# Pairing a minibinder with an exposed strand of TonB

How does a small protein grip a surface that is partly bare backbone, partly hydrophobic and partly charged? This site on the energy transducer TonB from Salinimonas poses that problem. It offers a strand whose amides and carbonyls can take hydrogen-bonding partners, a nonpolar loop leading into that strand, and a nearby helix and loop that mix hydrophobic side chains with positive charges.

Target sequence: MMLRKSAAMLTLFTLFPVIAATQYADVLVTPIDNASAVWQRASDNTPKYPVALAREGKRGCAVIRFVVSEEGEASDISVVESVPDVDMGREALKLIRHWEWVTKSNKTATAEDKTLRLDFCMGGSSVAEAHQRCMRQAEYRCSQ

Starting binder, 86 residues: MPPRPGESPEEYFQRIFRVYQPKAAERGIKLHSLKVNVFPDGRIELKLLHEARDGTIAVTTVEGHETYIDAMGEVFEQVLEEILRQ

A model of the two together, with the target as the first chain:
């Protein structure tokens, strides 16, 4: 006795449009190796997910290295890691070069090397879910 | 909004999108782009990229088939109206 019912059922149920939504977290910014930094961002805002990446459905991470000068200007900005492709690093550079820097309380303005990791994540139905996915992604090396 | 005679799927959904772009902008919502993918088997995929008033980026996907394109158009309009209400 042959069973022939199972495969046909899936094709019969596609008669109506199907809707799905994906929300993108703010970019997760993680400092690397700095407990006593001189410089901090002037703003507490998190960067919004780049439209160019969202348009292509791209996610991943980048590691960016730069110097904040004694005048508070970022310079020598370079991409250390860009996963899965160069677009992550490119968009990370665009975000960072517009940031303003101020000294932390009671710190003397001196030049400081900085390394930041940026994680770009999406989630199903909520920004909070996307953020949790980013927290989990950040537990692994960006190159992985 | 129904499709017009001779209007391709791409032309139809882009027309709906263009009607809603200024309406969204009036509410501080940016409808950034619509991608329309038409597959050889007649499937149609709409990917709507928008930015909410608070800057949250979202992509809404509507999947359907050319055999019921006017129903797809009605669903797509409902998606846009819901976005405008946020």
């Amino acid at each position: 006795m042959m069973l022939r019912k199972s495969a046909a059922m899936l094709t019969l149920f596609t008669l109506f449009p199907v809707i799905a939504a994906t929300q993108y977290a703010d970019v997760l910014v993680t400092p690397i190796d700095n407990a006593s930094a001189v410089w901090q961002r002037a703003s507490d805002n998190t960067p919004k997910y780049p439209v160019a990446l969202a348009r292509e459905g791209k996610r991943g991470c980048a590691v960016i290295r730069f110097v904040v000068s004694e005048e508070g200007e970022a310079s020598d900005i370079s991409v250390v890691e860009s996963v899965p492709d160069v677009d992550m690093g490119r968009e990370a550079l665009k975000l960072i070069r517009h940031w303003e820097w101020v000294t932390k309380s009671n710190k003397t303005a001196t030049a400081e090397d900085k390394t930041l990791r940026l994680d770009f994540c999406m989630g199903g139905s909520s920004v909070a879910e996307a953020h949790q996915r980013c927290m989990r992604q950040a537990e692994y090396r960006c190159s992985q | 909004m129904p499709p017009r005679p001779g209007e391709s799927p791409e032309e139809y959904f882009q027309r709906i999108f263009r009607v809603y772009q200024p309406k969204a902008a009036e509410r501080g919502i940016k409808l950034h782009s619509l991608k329309v993918n038409v597959f050889p088997d007649g499937r149609i995929e709409l990917k709507l990229l928008h930015e909410a008033r608070d800057g949250t980026i979202a992509v809404t996907t509507v999947e359907g088939h050319e055999t019921y394109i006017d129903a797809m158009g009605e669903v797509f309009e409902q998606v846009l109206e819901e976005i405008l209400r946020q």

Every structure and every effect on binding described here comes from computation, not from measurement.

In the starting model, the binder's third strand runs antiparallel to the target, with binder I57, V59, T61 and E63 making backbone hydrogen bonds to target Y24, T22, A20 and V18, respectively. The binder's first two strands reach the target's helix, while Y68 and its second helix cover the region around target P17. Each round makes one substitution in the parent sequence, meaning the best design so far.

## The binder's second and third strands

Round 1. What does L49->E do in the binder's second strand?

Result: The calculation strongly disfavors it. The leucine rests against target A54 and R55, whereas the glutamate variant cannot be placed reliably. Pairing an acid with the arginine looks attractive, but this position probably needs nonpolar contact with the alanine and the arginine's hydrocarbon stem.

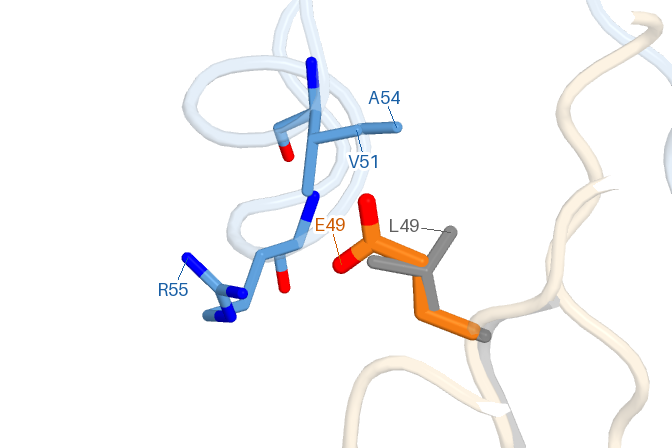
L49->E overlaid on the parent's pose, with the old side chain gray, the new one orange, and target V51, A54 and R55 blue. Only one of the repeated predictions is pictured each time, with dashes for its possible hydrogen bonds; the text goes by what most predictions agree on, which may be fewer bonds.

Round 2. How does V59->T fare in the third strand?

Result: It is predicted to be tolerated, with no real gain, so valine stays. Threonine has nearly the same branched shape and keeps the backbone bond to target T22. It trades nonpolar contact with target Y24 for a hydrogen bond, apparently an even exchange.

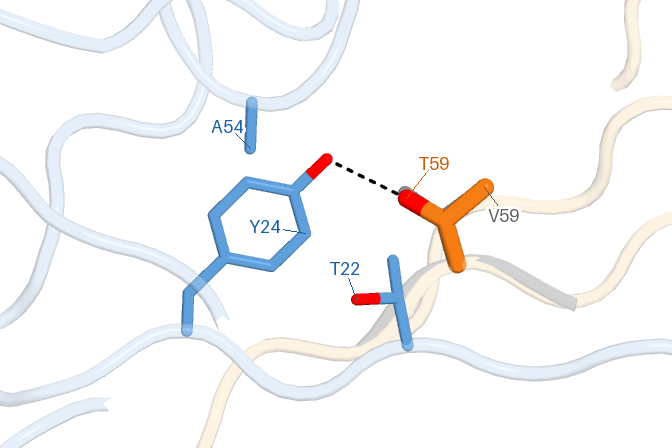
V59->T beside target T22, Y24 and A54.

Round 3. What happens with G55->L, at the start of that strand?

Result: The modelled interface deteriorates sharply. The glycine only grazes target K48, and with leucine the binder has no dependable placement. There may be no room for a side chain, or the backbone may need a conformation that glycine adopts most easily.

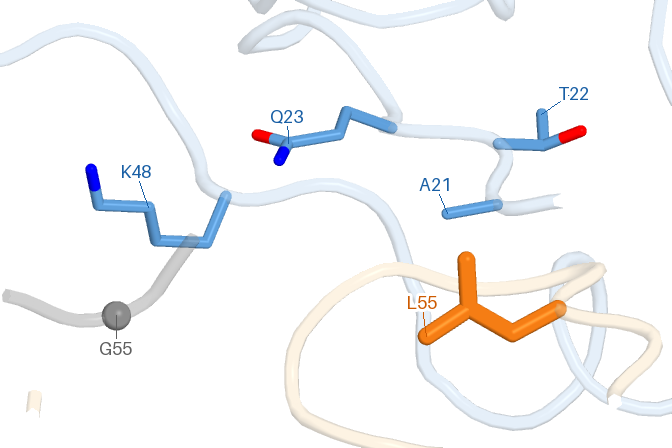
G55->L overlaid on the parent's pose, near target A21, T22, Q23 and K48.

Round 4. And what of an aromatic ring there, G55->F?

Result: This is predicted to be highly damaging. Again, a slight touch on target K48 gives way to an uncertain binding mode. Since branched and flat side chains fare alike, the likely problem is added bulk or the loss of glycine's flexibility.

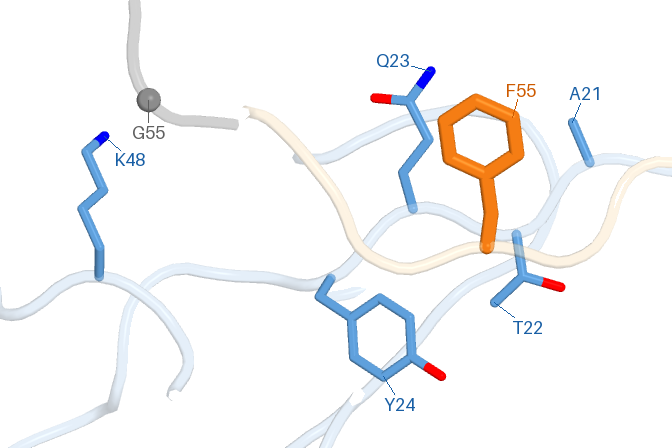
G55->F overlaid on the parent's pose, near target A21 through Y24 and K48.

## The strand pairing and the binder's second helix

Round 5. What follows from A58->F, midway along the third strand?

Result: The calculation favors it, and F58 enters the parent sequence. Alanine only brushes target T22, Q23 and Y24, while the ring lies against T22 and Y24.

The whole binder also moves. Its I57 leaves target Y24 and bonds to the backbone of A25, and its V59 gives up T22, so the strand register, the pattern of which residue pairs with which, slips by one. Binder E51 now meets target K48, although binder K30 also comes near that like charge. The gain could come from the ring, the new register or both.

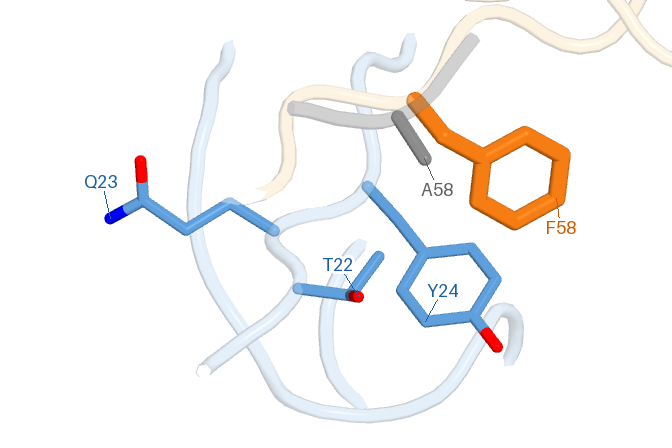
A58->F beside target T22, Q23 and Y24.

Round 6. What is the effect of M72->V in the second helix?

Result: The modelled interface improves, and V72 is carried forward. In the shifted pose, methionine lies against target V18, which the shorter valine hardly reaches. Meanwhile, binder Y68 gains a hydrogen bond to the backbone of target P17. Removing bulk may let the target's loop settle more comfortably against the tyrosine.

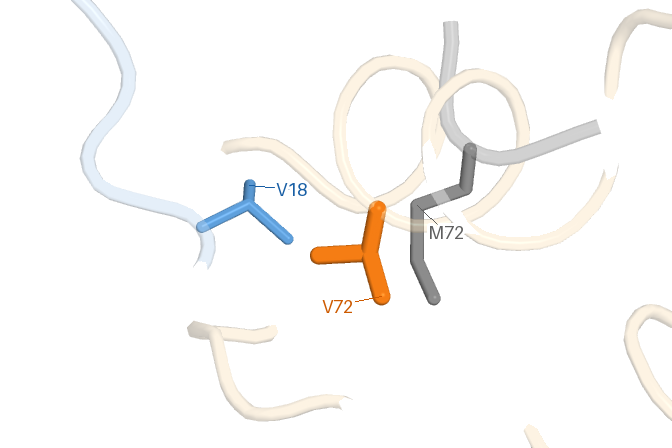
M72->V near target V18.

Round 7. Does T56->I matter in the third strand?

Result: The calculation is essentially indifferent, and threonine remains. Both side chains lean on target Y24. That suggests their shared branched shape is enough, whether or not it carries a hydroxyl.

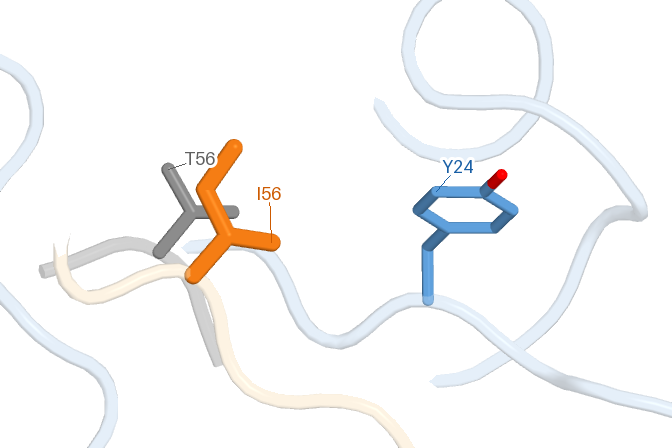
T56->I beside target Y24.

## Around the target's helix and K48

Round 8. How does the binder respond to L49->F?

Result: The substitution is predicted to be severely damaging. Phenylalanine keeps leucine's contacts with target A54 and R55 and also reaches target G57 and M122, so touching more residues does not guarantee a better fit. Taken with the glutamate variant, this suggests a need for both nonpolar character and something like leucine's size and shape.

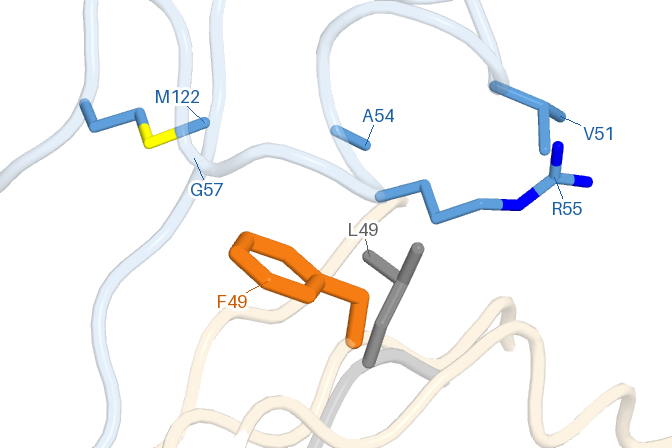
L49->F among target V51, A54, R55, G57 and M122.

Round 9. What does I57->Q do to the third strand?

Result: It is heavily disfavored by the calculation. Isoleucine bonds to the backbone of target A25 and nestles against A25 and Y49, but with glutamine the model settles on no convincing arrangement. A polar amide is probably costly to bury here, and glutamine also lacks the branching near the backbone that suits a strand.

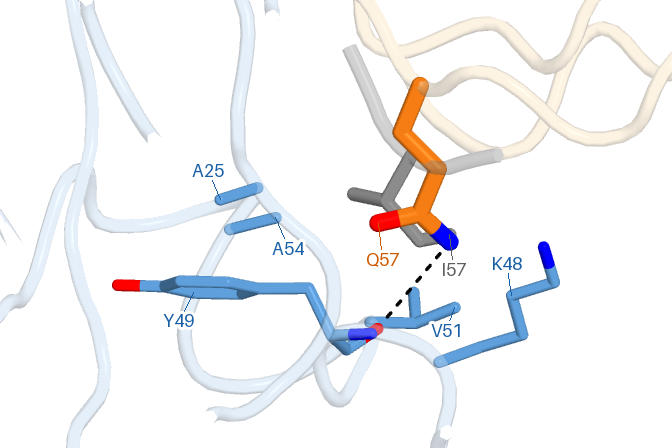
I57->Q among target A25, K48, Y49, V51 and A54.

Round 10. What comes of V59->F?

Result: The modelled interface deteriorates. In the current register, valine bonds to the backbone of target Q23 and touches M122. Phenylalanine keeps both and adds target A25 and A54, while binder Q78 picks up target L12. The contacts alone do not explain the decline. Threonine was tolerated, though in the earlier register, so a compact, branched side chain may simply fit better.

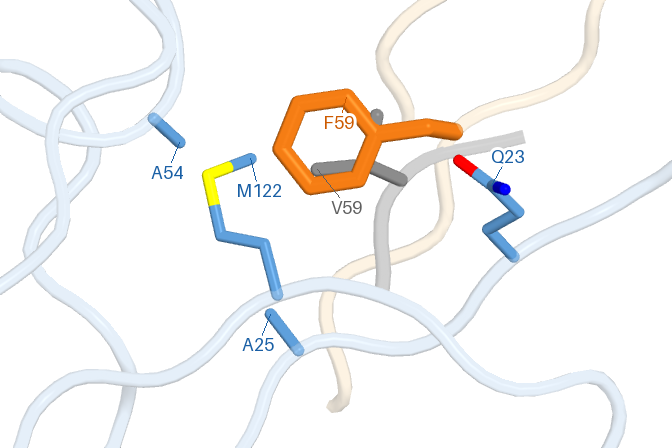
V59->F among target Q23, A25, A54 and M122.

Round 11. What about E51->A, in the binder's second strand?

Result: The calculation disfavors it. Glutamate lies along target K48 and forms a salt bridge with it, whereas alanine makes no consistent contact. The backbone of binder D54 picks up a hydrogen bond to K48, and binder S33 loses touch with target R55. The backbone bond appears to be a poor replacement for the charge pair.

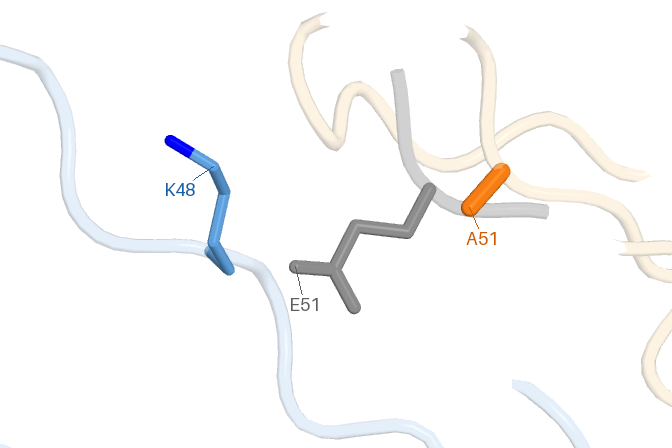
E51->A near target K48.

Round 12. How does an isomer fare, I57->L?

Result: It is predicted to be damaging, though less so than glutamine. The backbone bond to target A25 and the contact with Y49 survive, but the side chain leaves A25 for target V51, and binder E51 no longer lies snugly against target K48. Being hydrophobic seems to be only part of the requirement, with the position of the branch mattering too.

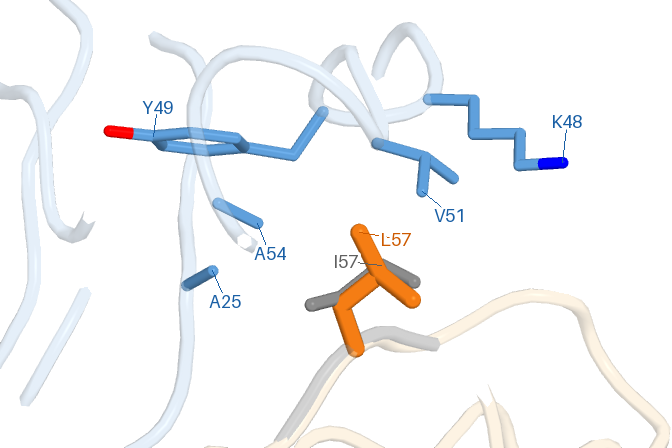
I57->L among target A25, K48, Y49, V51 and A54.

Round 13. What does H32->V do in the first strand?

Result: The modelled interface suffers. Histidine and valine both touch target V51, so the contacts offer no clear explanation. The flat ring may cover that residue better, or its polar edge may suit a partly exposed position.

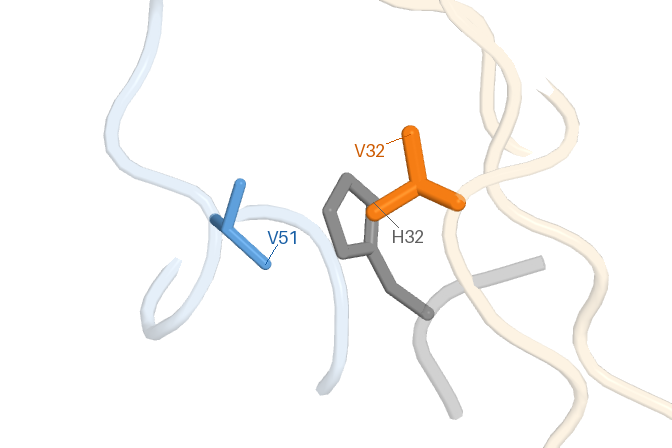
H32->V beside target V51.

## Along the paired strands and their margins

Round 14. What happens with E63->Q, toward the end of the third strand?

Result: It is predicted to be tolerated, with no clear benefit, and glutamate stays. Either residue bonds to the backbone of target I19, although the variant loses the contact between binder S33 and target R55. Position 63 seems to contribute through its main chain, with little need for the charge.

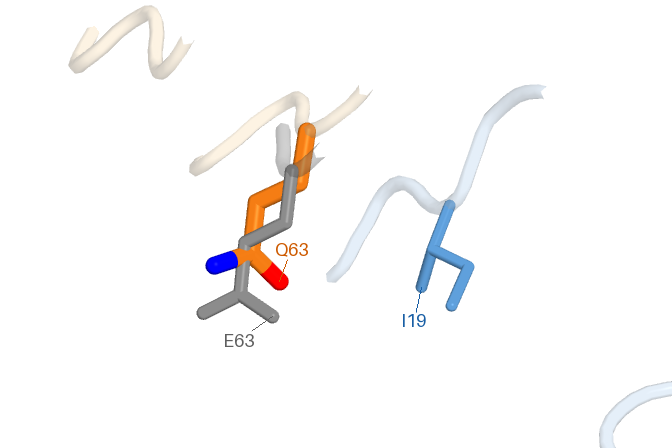
E63->Q beside target I19.

Round 15. And next door, what of G64->N?

Result: The calculation disfavors it by a wide margin. Glycine just skims target P17, while asparagine presses against target V18. Binder Y68 loses its contacts with target F16 and V18, along with its hydrogen bond to P17. The added side chain probably disturbs the fit between the target's loop and the tyrosine.

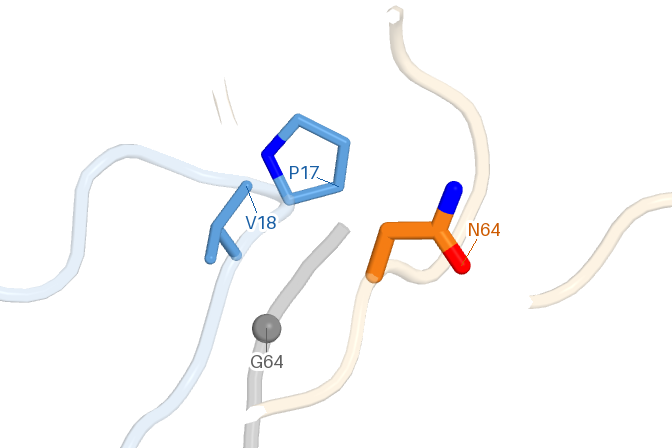
G64->N near target P17 and V18.

Round 16. What does F58->A do, restoring the original residue now that V72 is present?

Result: The modelled interface improves greatly, and A58 returns to the parent sequence. Alanine gives up the ring's contact with target T22 but still touches Y24, and the shifted register persists. The earlier gain from phenylalanine may therefore have come from encouraging that register. With V72 present, the register holds without the ring, whose bulk may then be a burden. A substitution's value can depend on the rest of the sequence.

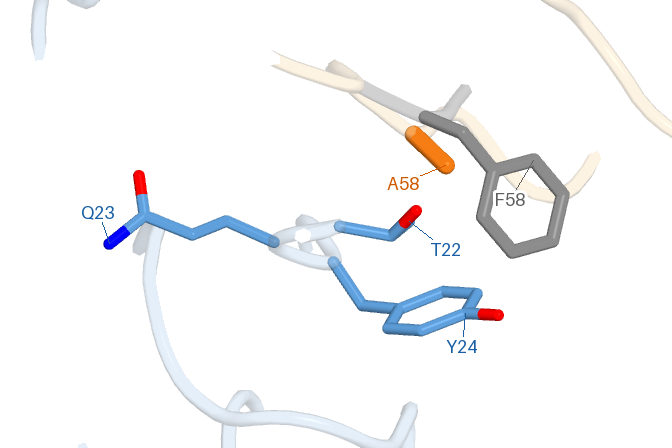
F58->A beside target T22, Q23 and Y24.

Round 17. How does S33->L fare in the first strand?

Result: It is predicted to be very damaging. Serine lightly touches target R55, but leucine finds no steady partner, and the binder moves. Binder I57 bonds to target Y24 again, as in the starting register. Binder H32 loses target V51, and binder E51 abandons its salt bridge with target K48 to lie against V51. A new contact between binder L34 and target R55 does not compensate. The larger side chain seems incompatible with the parent's pose.

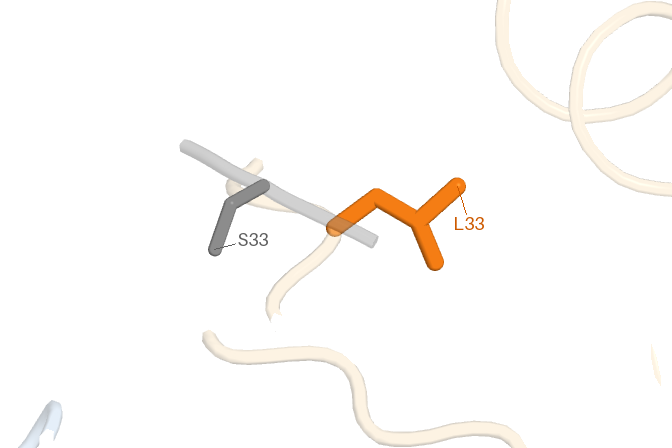
S33->L, with the parent binder overlaid on the new pose and no target residue close enough to show.

Round 18. What does G64->N do with alanine back at position 58?

Result: Once more, the modelled interface deteriorates sharply. Asparagine now sits against target P17, which glycine only skims, and the pose shifts. Binder Y68 loses target F16 and its hydrogen bond to P17, while binder V59 parts from target M122. The same disruption of Y68 in both backgrounds suggests that this spot needs to stay open.

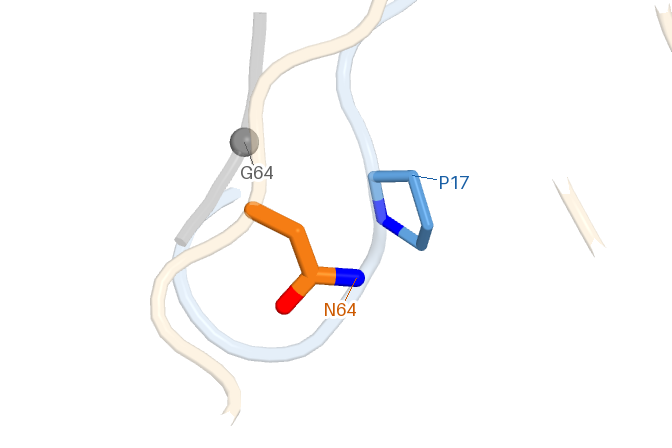
G64->N beside target P17.

Round 19. What is the effect of T67->S, in the loop leading to the second helix?

Result: It is predicted to be neutral, and threonine is retained. Neither residue keeps a steady contact with the target, so removing a methyl group probably changes little.

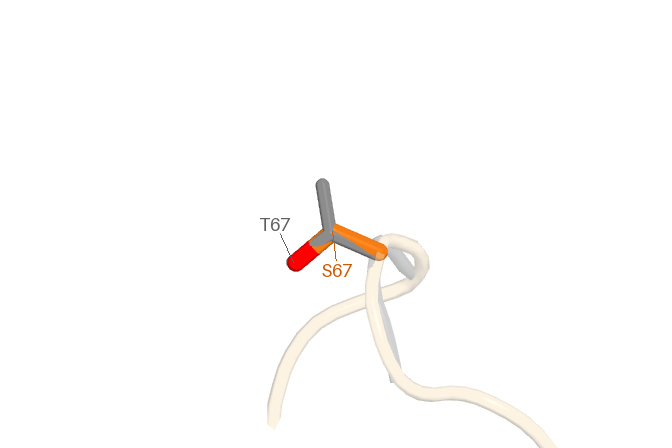
T67->S, with the parent binder overlaid on the new pose and no target residue close enough to show.

## The assembled interface

The best design is the one from round 16.

Final binder: MPPRPGESPEEYFQRIFRVYQPKAAERGIKLHSLKVNVFPDGRIELKLLHEARDGTIAVTTVEGHETYIDAVGEVFEQVLEEILRQ

Because position 58 goes out and back, this sequence differs from the start only by M72->V. Yet the calculation strongly favors it over the start and models its interface with confidence. Its strand pairing is displaced by one residue, even though the pairing strand's own sequence is unchanged.

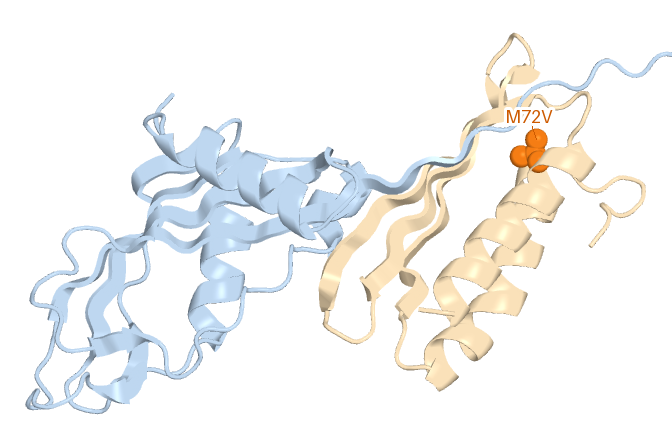
The final complex, with the target pale blue, the binder pale orange and the side chain that differs from the start in orange spheres.

What, then, does this target want? The predictions favor an antiparallel strand in which binder I57, V59, T61 and E63 bond to the backbones of target A25, Q23, A21 and I19. Along it, they prefer isoleucine at 57 against target A25 and Y49, a compact branched residue at 59 against target M122, and alanine at 58 once V72 is present. Binder T56 touches target Y24 and V127, and binder T60 hydrogen-bonds to target T22.

Around the target's helix, the predictions favor binder L49 against A54 and R55, binder H32 against V51, and binder E51 paired with K48. At the target's nonpolar loop, they favor valine over methionine at binder position 72, with binder Y68 spanning target F16, P17 and V18 and bonding to the P17 backbone. Binder V75 adds contact with V18.

Conservative substitutions at binder positions 56, 63 and 67 are predicted to matter little. The calculations argue against replacing G55 or G64, enlarging S33, placing an aromatic ring at 49 or 59, introducing an acid at 49 or an amide at 57, and removing the acid at 51. Throughout, they favor side chains that fit the strand register over ones that merely reach more of the target.